Scientist: The target is a Knr4/Smi1-like domain-containing protein from Pseudomonadota.

Target sequence: MNSELIKYLHSVYPELPIDLGYMKGYSDEEIGKIEHLYDIKVKDQLYDFLTSIGRCSGGLFGDDPLFFYRNGQTVRGNILYQDALRDELPSIQEYNLRKQKALFISVESYTQYFFLLTESDDPNRVYQYDENEETIEATDWDLKNYLRYIVNVYTRNYKIKAPFNESGELIII

Starting minibinder: SKEQYKMLLAVLASLFQKIDAAEEPSEYPALIKEAQAEVKELGLDEKEFKEIVDKVMKKSAPVLD

In silico complex, binder last:
Amino acid sequence: MNSELIKYLHSVYPELPIDLGYMKGYSDEEIGKIEHLYDIKVKDQLYDFLTSIGRCSGGLFGDDPLFFYRNGQTVRGNILYQDALRDELPSIQEYNLRKQKALFISVESYTQYFFLLTESDDPNRVYQYDENEETIEATDWDLKNYLRYIVNVYTRNYKIKAPFNESGELIII
Amino acid sequence: SKEQYKMLLAVLASLFQKIDAAEEPSEYPALIKEAQAEVKELGLDEKEFKEIVDKVMKKSAPVLD
């Protein structure tokens, strides 16, 4: 468990009840399976996140807007939706998006999809796909700053259940 | 059409939920056949259905099954 990451995320909302005993990440073997199933590379901030709390956040995150903690998700269903979202991305060749397998991490306001390009020169950069405008832009967030924003905006405002939220794993292995 | 594609994705999502809930891979052919019949009844793209099922199963079966 990466305690620096957890402290960094929690610092924006120190009064949020969290439970370190319920924080669960993927093993290195499970990370290898995730890389194969989604055609991605798990390194840097994504590695720190998935191996620390990717399976259960201990109360840092609810089931929205991140895809990692949704109830009722199945591995094949998640593969389907990742492939479908990748097919929706507009052809923006200057970003090489069609040559790289995006990993979609969230949807906000039903139309704003956020993703990583894990095999790019900036694997921690969060990109935003606007479904309405059919545009893609690189955001000013890296992954850990984006996750901290989610704690501050969504967890703070969405009455998340107790830190024992064991819902939704991106991968059930 | 965009609406037909979304309907196709809904049928596929339901199929994969059933596949992931099944006890044994020997159940998968019957589940796939049932979903394919639904795709046909709804007038959806049967070729695209099969291509997506084949792609997802080829990638996932060695890891999950």

Every structure and outcome here comes from a computer prediction, and none from a lab measurement.

What is the expected binding outcome of L64→K in the binder?

Colleague: Probably much weaker binding. L64, at the end of helix 3, rests against the target's V75 and R76. Lysine finds no stable partner, and binder A13 loses touch with target Y81. A positive charge plausibly sits poorly beside arginine. The starting design remains the current lead.

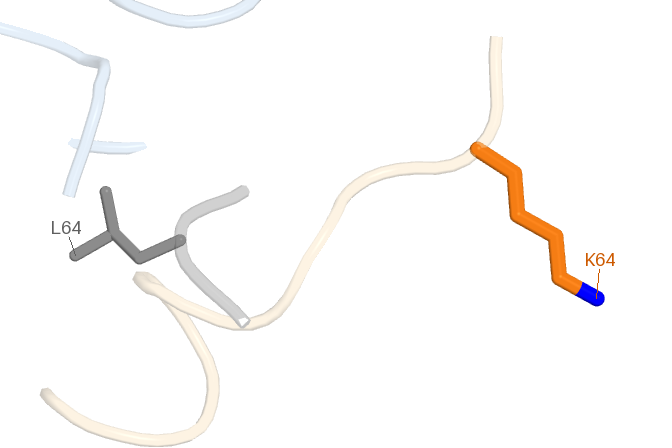
L64→K, with the old binder overlaid on the new pose, the old side chain gray and the new orange; target residues would be blue, but none is near enough to draw. Each close-up shows one of several predicted models, with close polar atoms joined by dashes; some don't hold up in repeat predictions, and the text doesn't count them.

Scientist: Is D65→F predicted to bind more weakly than the current lead, or more strongly?

Colleague: Much more weakly, most likely. D65, in the binder's tail, forms a salt bridge with target R76. Phenylalanine has no charge to offer and makes no lasting contact, while neighboring L64 slips off target V75.

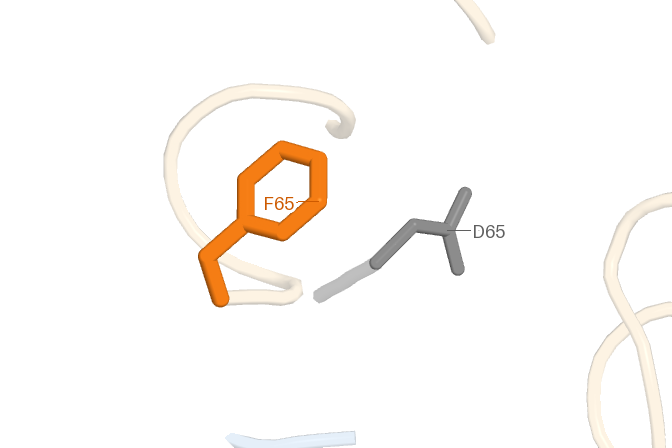
D65→F, with the old binder overlaid on the new pose and no target residue near enough to draw.

Scientist: Is L64→M an improvement or a regression?

Colleague: A large predicted regression. Methionine is hydrophobic, yet it too loses the target's V75 and R76. Charge alone therefore can't explain the lysine result, and leucine's branched shape may be what matters.

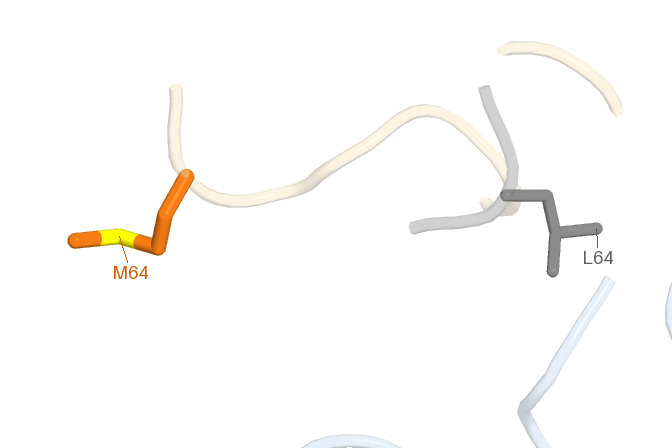
L64→M, with the old binder overlaid on the new pose and no target residue within drawing range.

Scientist: True or false: S60→N and the current lead are expected to bind about equally.

Colleague: False; the variant is predicted to bind far worse. S60, in helix 3, lies against target R76 and hydrogen-bonds to it. With asparagine, the complex can't be modelled reliably, so the cause is uncertain. The larger amide may not fit where the hydroxyl does.

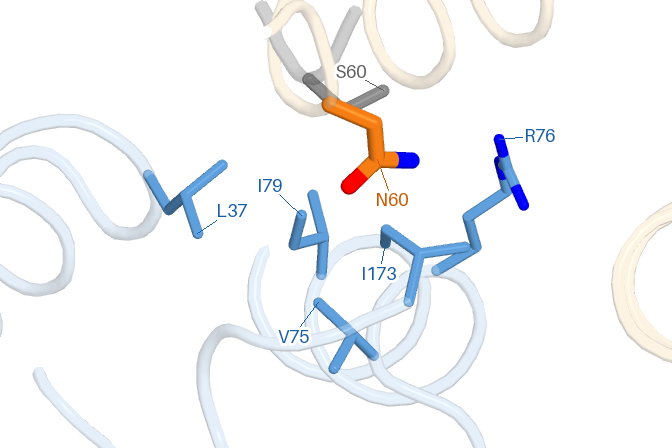
S60→N, shown with target L37, V75, R76, I79 and I173.

Scientist: What would you expect A13→N to do to binding, if anything?

Colleague: Probably strengthen it. A13, in helix 1, touches target Y81. Asparagine keeps that contact and adds a hydrogen bond to target Q73, which a methyl group cannot make. That seems to outweigh the loss of a hydrogen bond from binder K59's backbone to target H36. This variant becomes the current lead.

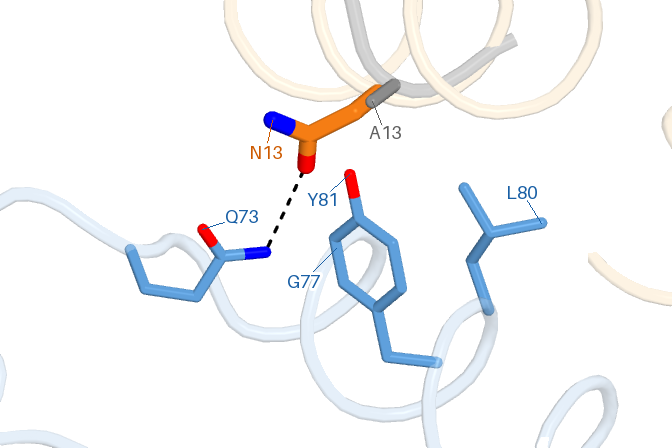
A13→N, shown with target Q73, G77, L80 and Y81.

Scientist: Does S60→G help or hurt?

Colleague: It hurts badly, by the prediction. Without the hydroxyl, the hydrogen bond to target R76 is gone, and glycine only grazes that residue and target L37. Its flexibility may also loosen the helix.

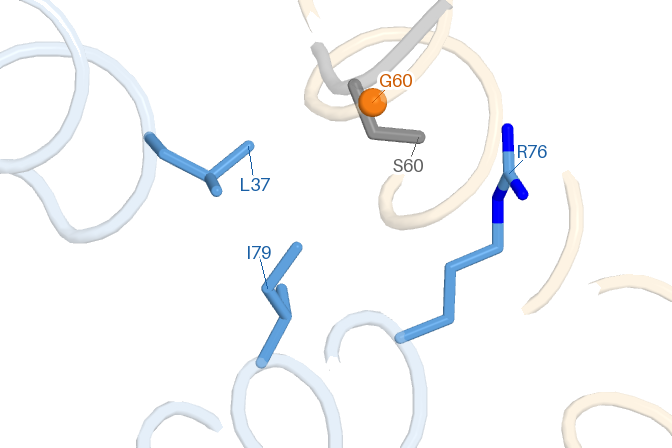
S60→G, shown with target L37, R76 and I79.

Scientist: What outcome is expected for A61→D?

Colleague: Probably greatly diminished binding. A61, in helix 3, only brushes target R76. Aspartate could in principle pair with arginine, but it makes no steady contact here. Binder D20 also loses packing and a backbone hydrogen bond with that arginine, and binder V56 leaves target I79, suggesting a wider disturbance.

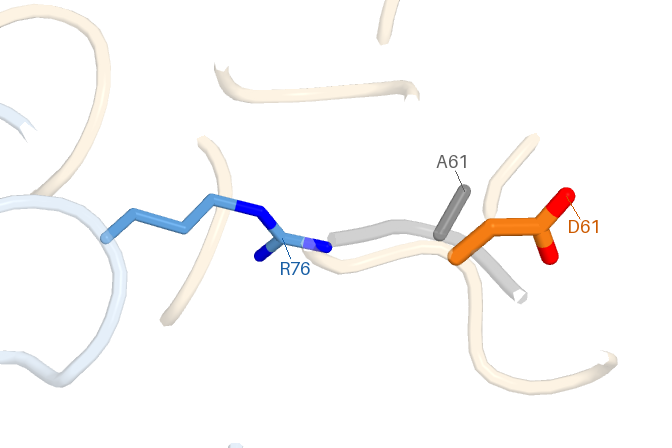
A61→D, shown with target R76.

Scientist: Is L9→M expected to bind more weakly or more strongly?

Colleague: Far more weakly, most likely. In helix 1, both side chains lie against the target's L80 and A84. Elsewhere, binder N13 loses target Y81, and binder K2 swaps its salt bridge from target E131 to E134. These shifts don't clearly explain so large a drop.

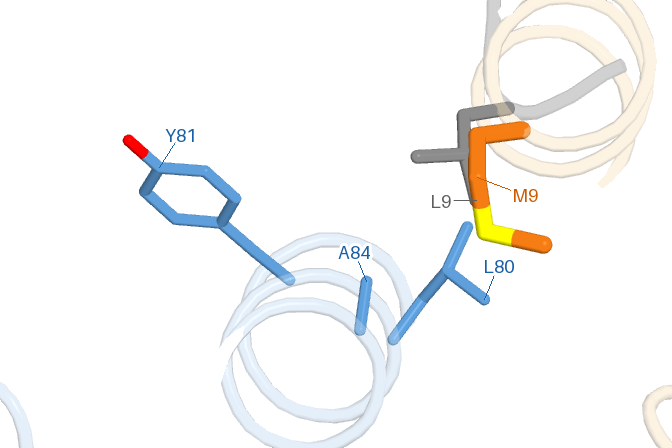
L9→M, shown with target L80, Y81 and A84.

Scientist: Is K55→R an improvement or a regression?

Colleague: A regression, as modelled. K55, in helix 3, makes only glancing contact with target D83, whereas arginine forms a salt bridge with it. The contacts don't account for the decline, but they show that an added salt bridge needn't mean a better design.

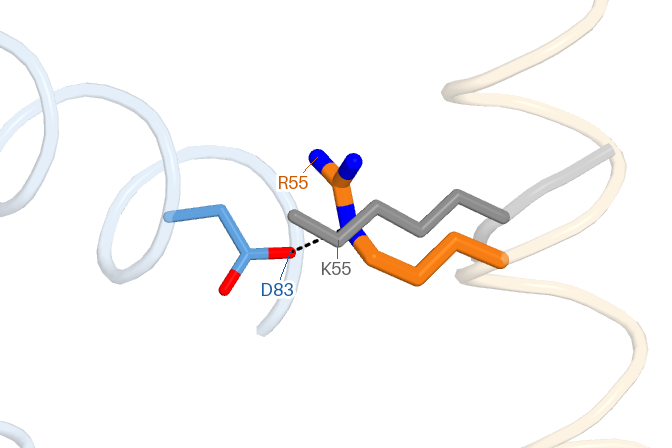
K55→R, shown with target D83.

Scientist: True or false: M57→G is predicted to bind about as well as the current lead.

Colleague: False; it is expected to bind much worse. M57, in helix 3, presses against target R76, and with glycine no dependable binding pose emerges. Losing the side chain presumably removes cover for the arginine and may destabilize the helix.

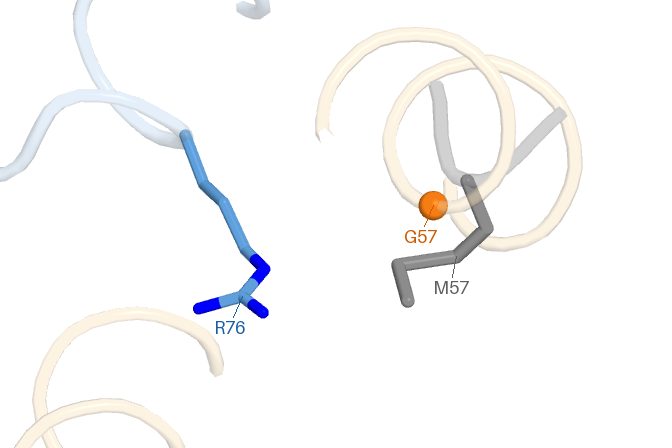
M57→G, shown with target R76.

Scientist: What would you expect from F16→D?

Colleague: Probably a severe weakening of binding. F16 extends from helix 1 onto the target's R76 and L80. With aspartate, the binder's placement becomes uncertain. My inference is that this spot needs a broad nonpolar surface, which a short acid can't supply even with an arginine nearby.

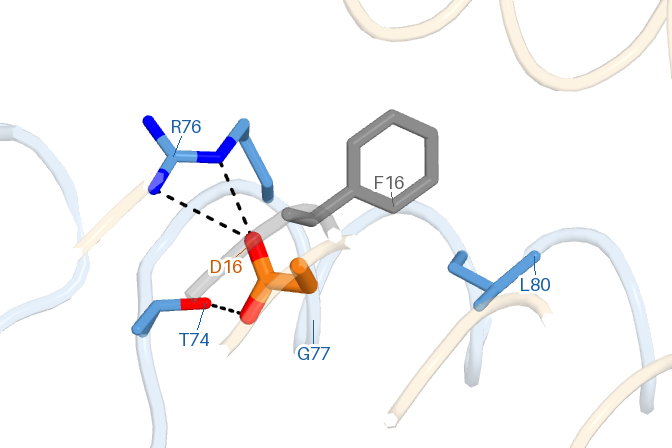
F16→D, shown with target T74, R76, G77 and L80.

Scientist: Does S60→I help or hurt?

Colleague: It is predicted to hurt a great deal. Isoleucine contacts the target's R76, I79 and I173, but gives up serine's hydrogen bond. Binder N13 also loses target Q73 and Y81. Taken with asparagine and glycine, this suggests the position needs both small size and a hydroxyl.

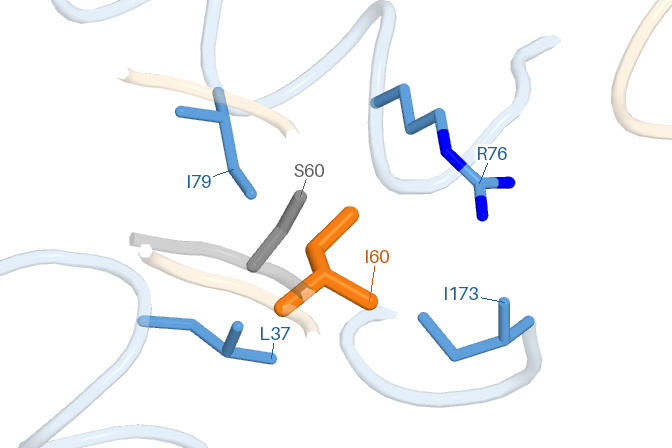
S60→I, shown with target L37, R76, I79 and I173.

Scientist: What is the expected outcome of D65→E?

Colleague: Probably much poorer binding. Glutamate keeps the charge but loses the salt bridge to target R76, and binder N13 again parts from its partners. Since phenylalanine loses the bridge too, it seems to require both a negative charge and aspartate's shorter reach.

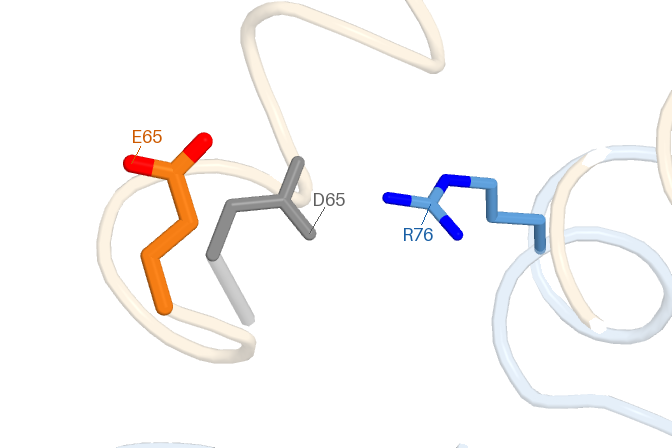
D65→E, shown with target R76.

Scientist: Is V56→I predicted to bind more weakly or more strongly?

Colleague: More strongly, most likely. V56, in helix 3, nestles against the target's R76 and I79. Isoleucine retains both and also reaches target L80. Its extra carbon appears to fill out the hydrophobic contact while preserving the branched shape. The current lead now carries A13→N/V56→I.

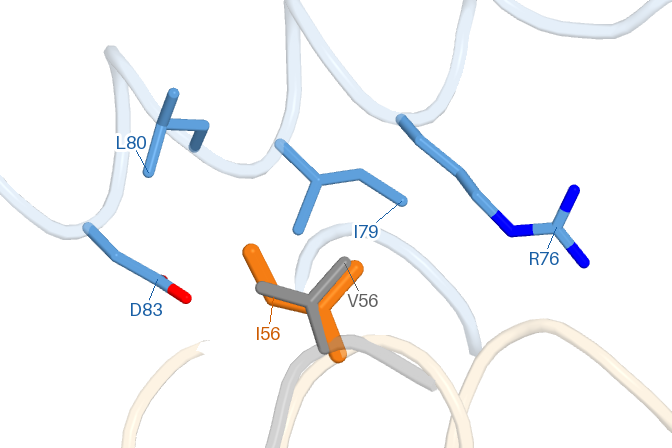
V56→I, shown with target R76, I79, L80 and D83.

Scientist: Is N13→E an improvement or a regression?

Colleague: A large regression in predicted binding. The hydrogen bond to target Q73 and the packing on target Y81 give way to faint contact with target Q73 and L80. Binder K2 also loses its salt bridge to target E131. A longer, charged side chain seems ill suited to this spot.

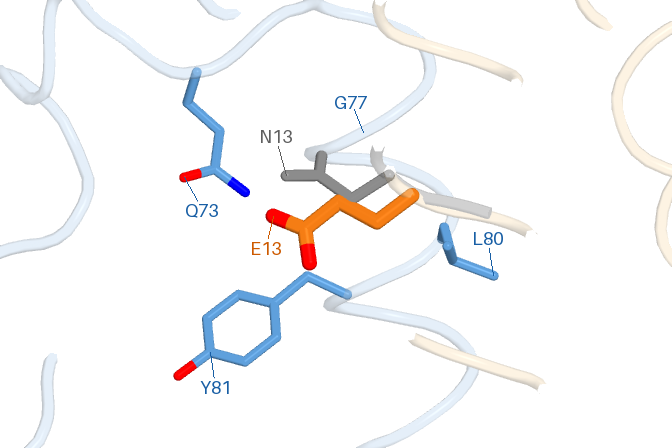
N13→E, shown with target Q73, G77, L80 and Y81.

Scientist: True or false: N13→G and the current lead are predicted to bind about equally.

Colleague: False; the variant is expected to bind worse. Glycine loses the target's Q73 and Y81 and merely skims its L80. Binder Y5 gains a hydrogen bond to target D87, but binder L9 comes off target L80 and K2's salt bridge goes. Of the residues tried here, only asparagine combines the hydrogen bond with the packing, which may explain its advantage.

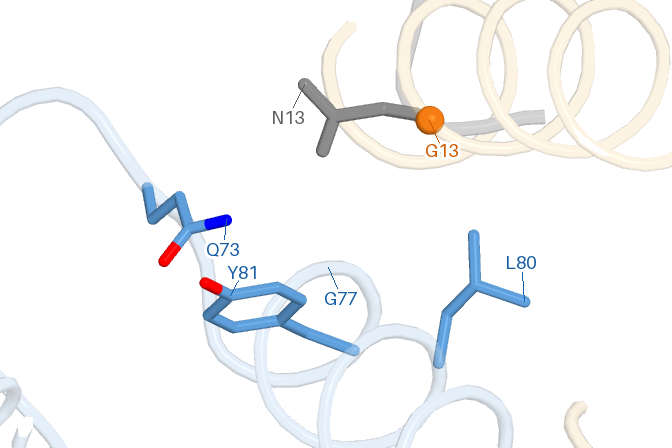
N13→G, shown with target Q73, G77, L80 and Y81.

Scientist: Which design comes out best overall?

Colleague: The one with A13→N/V56→I. It is predicted to bind far better than the start, and its interface is modelled with confidence.

Final sequence: SKEQYKMLLAVLNSLFQKIDAAEEPSEYPALIKEAQAEVKELGLDEKEFKEIVDKIMKKSAPVLD

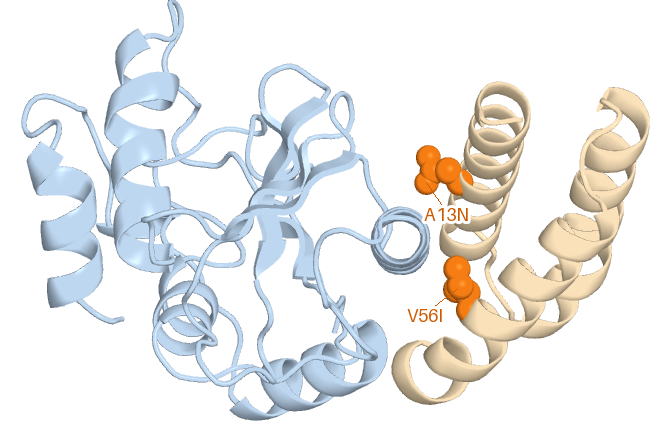
The whole final complex, with the target pale blue, the binder pale orange and the side chains changed by A13→N/V56→I as orange spheres.

Scientist: So what does this target want from a binder?

Colleague: The predictions favor surrounding target R76. The binder packs F16, I19, I56, M57 and L64 against it, hydrogen-bonds to it through the small S60, and pairs its charge with the short D65.

Beside that, the target's I79, L80, Y81 and A84 favor well-fitted nonpolar side chains, notably leucine at binder position 9, phenylalanine at 16 and isoleucine at 56. A compact, neutral amide at 13 links target Q73 and Y81. Binder K2, K55 and K59 form salt bridges with target E131, D83 and D39 respectively, though their individual worth is unclear.

The predictions argue against glycine at 13, 57 or 60, acids at 13, 16 or 61, and extra bulk at 60. They also warn against assuming that similar residues are interchangeable: L9→M, L64→M, K55→R and D65→E all lower predicted binding. The favored edits keep a residue's existing contacts and extend them to an adjacent target residue.